User: What surface of bacterial thiopurine S-methyltransferase does this 65-residue minibinder cover?

Target: MDAAFWLARWEQQQIGFHQTEINSHLQAFWPQLGLEQGAQVFVPLCGKSRDLLWLRAQGHSVLGVEISRLAVAAFFEENGLTPEVSQLAPFERWECDGITILCGDFFALSAAMLEGCAAVFDRASLVALPAEMRSVYAAHLNALMPQGMEILLVALEYDQALMDGPPFAVHPEEVEALYGERFAVETLYMIDTIDESPRFRQKGLQHLLERVYRLSPR

Starting binder: MSYLAALLRLFERIAEAFPDDDGEFEYMTLPFPFNGKTIPLPTPVPVGKEEKMREVIKAFSEEIQ

Predicted structure:
């Protein structure tokens, strides 16, 4: 079996924090950012997330980054989009109708590639990274993003001793440590979703908190 | 090498080591040494092949040190 088969198995263990559907927190809270019409927005580690389609429908030009070529190809195929594929070293650039996905490593991004970005939506990047890599991720994003950029972040809180992740638990104290120097960290919403998450309950979790943050430049 | 690139290459090596395994898998957390740390990596493992999988991950980790 090839690498795509094994990657798919690993992705299945990452029980969908948000399945194939457009994230409800994105839909509920993204408008509060008050972005200008046509603003460019960024979704790191985007997989084949349909959140990109929702953001495009709001009038944004949408930029994603995803290392799995299988996931990038699946995004376009499953949504009936015919992408134009070109090179933007070290990335392979896939684009259709105002959606661009750079197929490659988030950590290889340059500031030029994110120029003009007004906001980031992160619901599957921070929680996908082990603790040691979350600080590296946040530092890289901070170093590359334009001044004035906002972040809408969705994170999980649960007893890490009961489940190894990914998705990992990222508690509010860590969000403040990662972003609080550059950003005002605001909780917009929090809900316990354990009753809607039977697979996590079967792993012994009694609570699975989802928290939505708005990170605004200081 | 970034963590994301290391994971992709690790799964390429796993694919090479287990070319005919398409049966049942057991998910278990295996140690993945990376950048001076040991990362607990949830790993799909073919039933009965835990030791081989540990060897593959260890060999890959040593290669990229």
């Amino acid at each position: 079996m090839d690498a795509a088969f094994w990657l798919a198995r690993w992705e299945q263990q990452q029980i969908g924090f948000h399945q194939t559907e457009i994230n409800s927190h994105l839909q509920a809270f993204w408008p509060q950012l008050g972005l200008e019409q046509g603003a460019q927005v960024f979704v790191p580690l985007c997989g084949k997330s349909r959140d990109l389609l929702w953001l495009r429908a709001q009038g944004h030009s949408v930029l994603g980054v995803e290392i799995s070529r299988l996931a990038v190809a699946a995004f376009f195929e499953e949504n009936g989009l015919t992408p134009e594929v070109s090179q933007l070293a070290p990335f392979e650039r896939w684009e259709c109708d105002g959606i661009t996905i750079l197929c490659g490593d988030f950590f290889a991004l340059s500031a030029a590639m994110l120029e003009g970005c007004a906001a980031v939506f992160d619901r599957a990047s921070l929680v996908a990274l082990p603790a040691e890599m979350r600080s590296v991720y946040a530092a890289h994003l901070n170093a590359l993003m334009p001044q004035g950029m906002e972040i809408l972040l969705v994170a999980l809180e649960y007893d890490q001793a009961l489940m190894d992740g990914p998705p990992f638990a990222v508690h509010p104290e860590e969000v403040e440590a990662l972003y609080g120097e550059r950003f005002a960290v605001e909780t917009l919403y929090m809900i316990d979703t354990i009753d809607e998450s039977p697979r996590f309950r079967q792993k012994g979790l009694q609570h699975l908190l989802e928290r939505v943050y708005r990170l605004s430049p200081r | 090498m970034s963590y994301l690139a290391a994971l992709l290459r690790l799964f390429e090596r796993i694919a090479e080591a287990f070319p005919d395994d398409d049966g049942e898998f057991e998910y278990m957390t295996l140690p993945f040494p990376f950048n001076g740390k040991t990362i607990p990596l949830p790993t799909p493992v073919p039933v009965g092949k835990e030791e081989k999988m540990r060897e593959v991950i260890k060999a890959f980790s040593e290669e990229i040190q």

Expert: It covers the target's N-terminal helix, around W6, R9 and W10, and reaches neighbouring patches at I67, D105 to F107, L129 to M133 and D164 to P166. The binder mainly uses its first helix and two strands. All structures and outcomes here are computed, and would need experiments to confirm them.

User: Does L8→F + A15→D in the binder improve binding?

Expert: No, predicted binding is worse, so the starting design remains the incumbent, the best so far. In the binder's first helix, L8 rests against target I67, and A15 against target D2 and A3. The mutant has no reliable modelled placement. Aspartate might repel target D2, or phenylalanine might crowd its site.

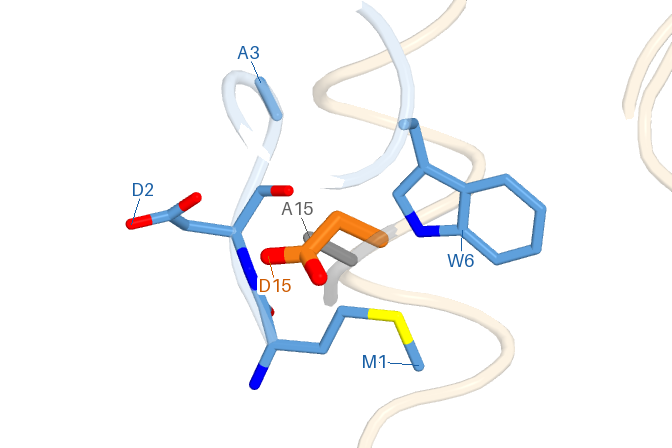
A15→D beside target M1, D2, A3 and W6, with the old side chain gray, the new one orange and target residues blue. In every panel, a dashed line is a polar contact in that particular model; some don't hold up in repeat predictions, and the text doesn't count them.

User: How does L8→I + F11→A alter recognition of the target?

Expert: Predicted recognition worsens, and the incumbent stays. Binder F11 lies against target W6, L7 and W10, a helical turn from binder L8. The mutant's position is uncertain, but alanine plausibly leaves that hydrophobic patch uncovered. The isoleucine's share cannot be separated.

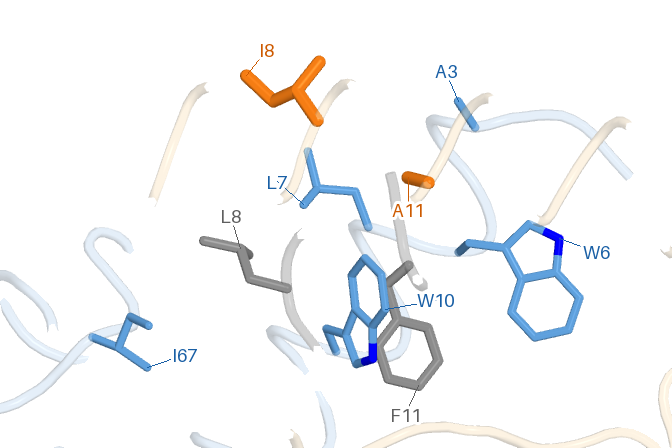
F11→A + L8→I with target A3, W6, L7, W10 and I67.

User: How would you categorise I14→F + Y27→D?

Expert: Affinity-enhancing, by prediction, and it becomes the incumbent. On the binder's first strand, Y27 touches target R9 and Q13 and hydrogen-bonds to the R9 backbone; D27 instead forms a salt bridge with that arginine. Binder F14 keeps the isoleucine's contact with target W6, now ring against ring. Charge pairing, aromatic packing or both could account for the gain.

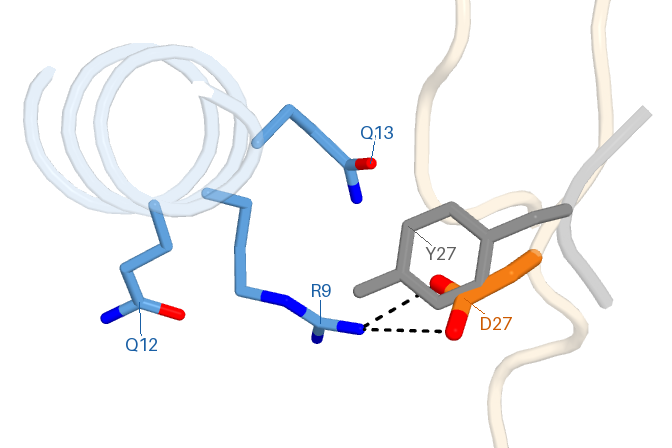
Y27→D with target R9, Q12 and Q13.

User: Does F14→M strengthen binding?

Expert: No, it is predicted to weaken it, so F14 stays. The mutant cannot be placed with confidence, but this lone substitution suggests that target W6 is better served by a rigid aromatic neighbour than by a flexible methionine.

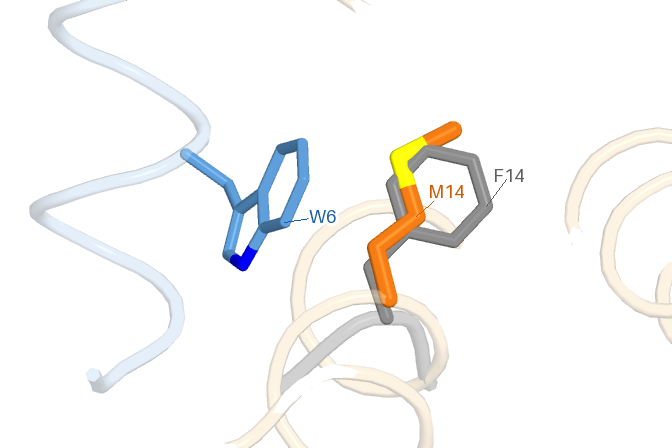
F14→M beside target W6.

User: What does K37→E + I39→V do to recognition?

Expert: Computed recognition improves greatly, and both substitutions are carried forward. On the binder's second strand, K37 touches target E132; E37 keeps that contact and adds hydrogen bonds to the backbone of target A131 and E132. A carboxylate suits exposed backbone amides at the start of a helix, which may outweigh the nearby like charge. Binder V39 meets target P130 as isoleucine does. Neither substitution is tested alone.

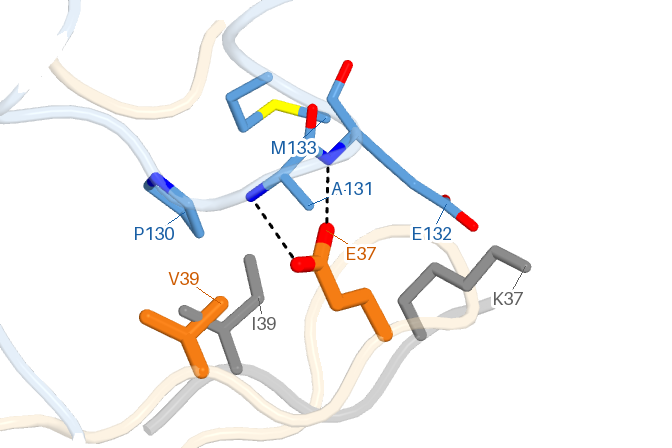
K37→E + I39→V with target P130, A131, E132 and M133.

User: Is F11→W affinity-enhancing, reducing or neutral?

Expert: Strongly affinity-reducing in the prediction, so F11 stays. Tryptophan still touches target W6, L7 and W10 but loses A3, and binder P40 leaves target D164. The larger ring may fit this patch poorly and shift the binder.

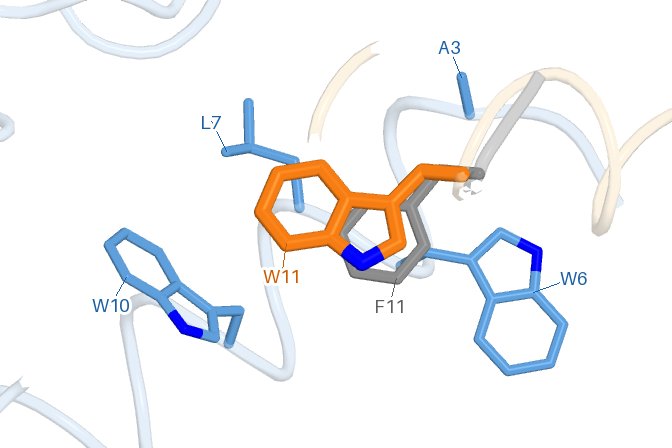
F11→W among target A3, W6, L7 and W10.

User: Does L7→F + D21→S help binding?

Expert: No, expected binding is far worse, and the incumbent holds. Binder L7 sits against target W10, while binder D21, in a loop, only grazes target M1. No dependable structure emerges for the mutant, so crowding at the tryptophan is just one possibility.

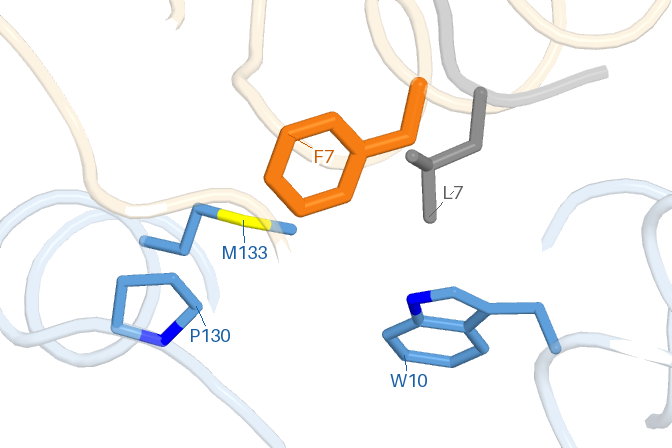
L7→F with target W10, P130 and M133.

User: How does L8→V change recognition?

Expert: Predicted recognition improves, making this the incumbent. By this stage binder L8 only brushes target L7, whereas V8 settles against target I67. Binder E37 also loses its close approach to the charge of target E132. A compact side chain may seat the helix better, though touching I67 cannot be the whole reason, since leucine does so in the starting design.

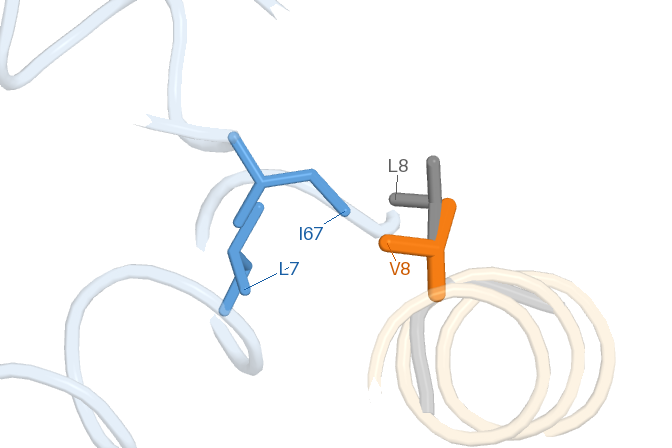
L8→V with target L7 and I67.

User: Which category fits L7→V?

Expert: Sharply affinity-reducing, as computed, so the leucine stays. Both side chains reach target W10, but with valine, binder E37 loses its backbone hydrogen bonds and nears the charge of target E132. Together with the phenylalanine mutant, this suggests that leucine's size and shape matter here.

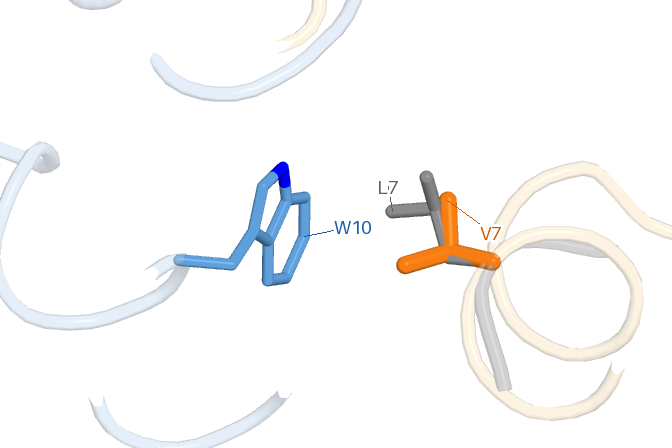
L7→V beside target W10.

User: Does F25→Y + P42→M improve binding?

Expert: No, the prediction is roughly neutral, and the incumbent stays. Either ring at binder position 25 covers target M1, F5 and W6. Binder P42 touches target Q13 and P166; M42 gives up P166 but hydrogen-bonds to Q13 through its own backbone. Binder E37 loses its hydrogen bonds here too, so their loss alone need not be costly.

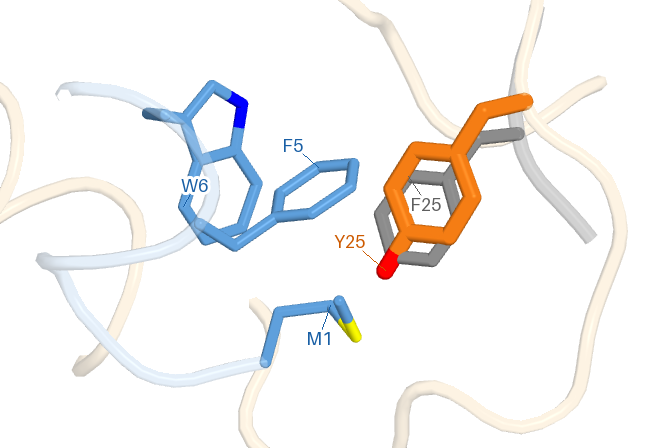
F25→Y with target M1, F5 and W6.

User: How does A5→I + P42→M affect recognition?

Expert: Modelled recognition is essentially unchanged, and neither is kept. In the binder's first helix, A5 hardly reaches target D105, while I5 lies against it. Binder M42 retains target Q13 and loses P166. The effects could cancel, or both could be small.

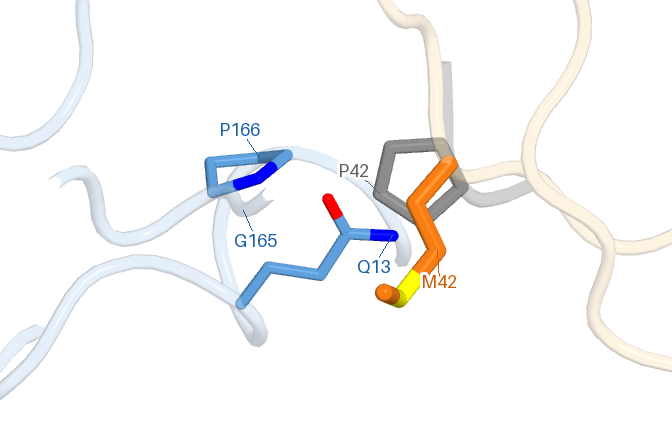
P42→M with target Q13, G165 and P166.

User: How would you classify A5→I alone?

Expert: Affinity-neutral by prediction, so alanine stays. Isoleucine again makes fuller contact with target D105, but a hydrocarbon probably gains little from covering a charged carboxylate.

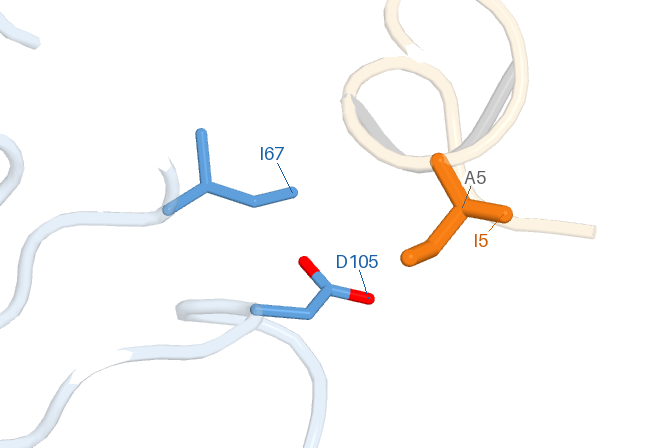
A5→I with target I67 and D105.

User: And does P42→M alone improve binding?

Expert: No, computed binding is about the same, so proline stays. Contact with target P166 is again exchanged for a hydrogen bond from the binder's backbone to target Q13, apparently an even trade. The earlier pairing with A5→I therefore looks like two neutral substitutions.

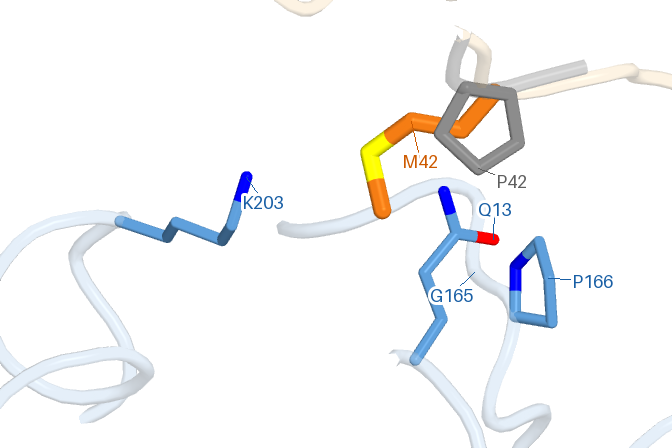
P42→M with target Q13, G165, P166 and K203.

User: How does V8→L + D27→Y alter recognition?

Expert: Predicted recognition worsens greatly, and the incumbent stands. Both restore starting residues. Binder L8 still reaches target I67, but Y27 lies against target Q13, and the salt bridge to target R9 disappears. That lost charge pair is a likely contributor, although the earlier gain from valine suggests that leucine costs something too.

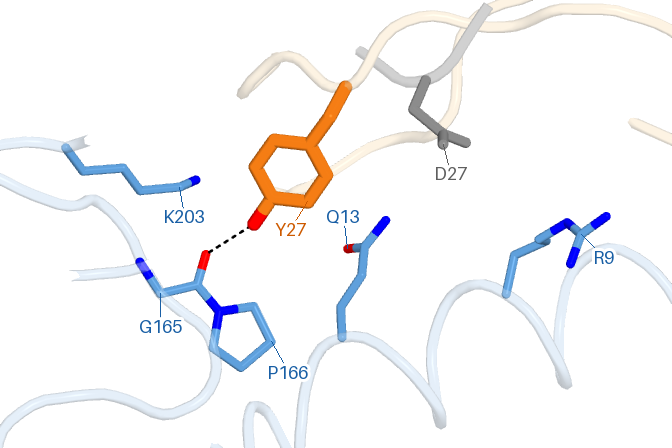
D27→Y with target R9, Q13, G165, P166 and K203.

User: Which category does L41→Q fall into?

Expert: Strongly affinity-reducing, as modelled, so leucine is retained. Either residue on the binder's second strand only skims target W10, so direct contacts don't explain the drop. Binder P42 loses target Q13, and binder E37 loses its hydrogen bonds. Perhaps leucine supports the strand in a way that polar glutamine cannot.

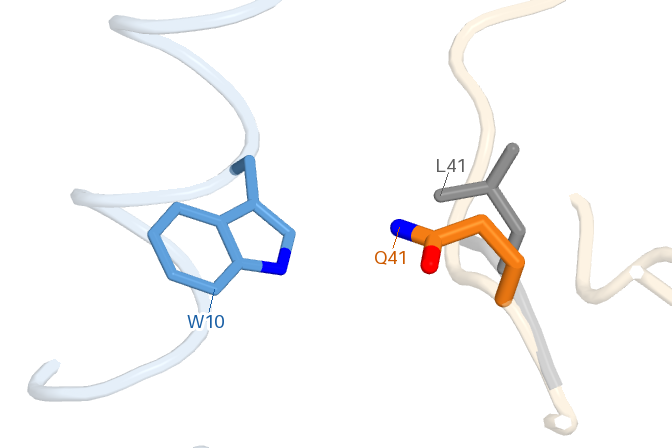
L41→Q near target W10.

User: Does A5→Q + P40→N make binding better?

Expert: No, it is predicted to make it much worse, and neither is adopted. Binder Q5 gains a hydrogen bond to target D105, which alanine scarcely touches. However, binder P40 rests on target D164 and F168, whereas N40 finds no lasting partner. Losing proline's packing and rigidity is the likelier cause, though it is not isolated.

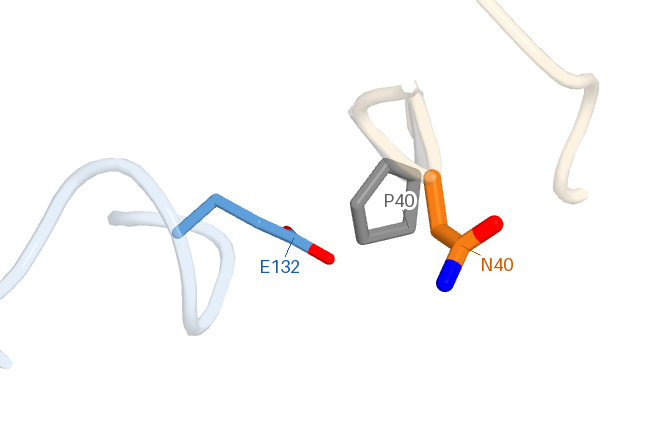
P40→N near target E132, with the old binder overlaid on the new pose.

User: What happens to recognition with A15→S + D21→M?

Expert: It worsens greatly in the prediction, leaving the incumbent in place. Binder S15 keeps alanine's contact with target D2 and adds hydrogen bonds to the D2 backbone and target W6. Binder M21 reaches W6, where aspartate only grazes target M1. Binder E37 loses its bond to target A131 and nears the charge of E132. These contacts don't readily explain so large a drop, though burying a hydroxyl can cost more than its hydrogen bonds return.

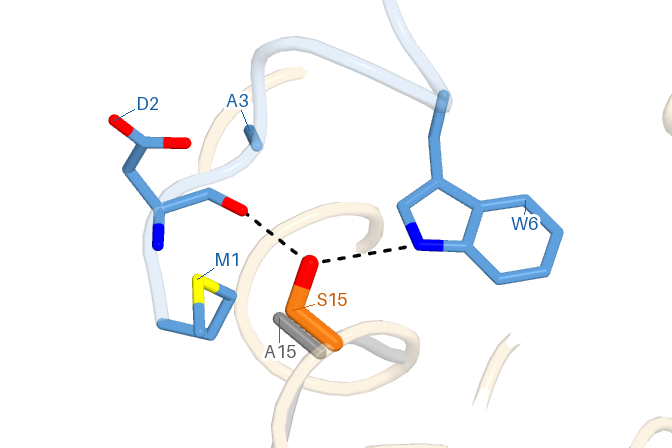
A15→S with target M1, D2, A3 and W6.

User: Which design is best overall?

Expert: The one carrying L8→V + I14→F + Y27→D + K37→E + I39→V. It is predicted to bind far better than the start, with a confidently modelled interface.

Final binder: MSYLAALVRLFERFAEAFPDDDGEFEDMTLPFPFNGETVPLPTPVPVGKEEKMREVIKAFSEEIQ

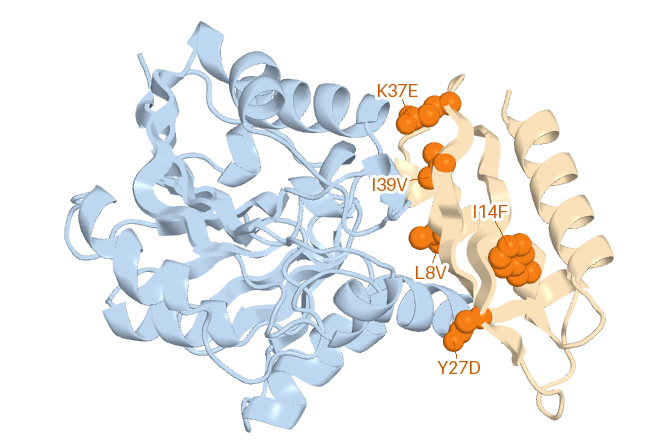
The final complex, with the target pale blue, the binder pale orange and side chains that differ from the start as orange spheres.

User: What does this target want from a binder?

Expert: The predictions favour closely fitted hydrophobic side chains around target W6 and W10: leucine at binder position 7 and phenylalanine at 11 and 14, with a compact valine at 8 against target I67. Around that core, they favour designs with aspartate at 27 to pair with target R9, and glutamate at 37 to meet the backbone of target A131 and E132, alongside valine at 39 on target P130. Each of those three arrives with another substitution, so its individual share is uncertain.

They also favour keeping binder P40 and L41, and leaving A15 and D21 as they are. Binder position 25 appears to accept phenylalanine or tyrosine, while isoleucine at 5 and methionine at 42 are tolerated without gain. The changes to avoid are resizing binder L7 or F11, swapping the ring at 14 for a flexible chain, and putting polar side chains at 40 or 41. Extra contacts or hydrogen bonds alone are no assurance of better predicted binding.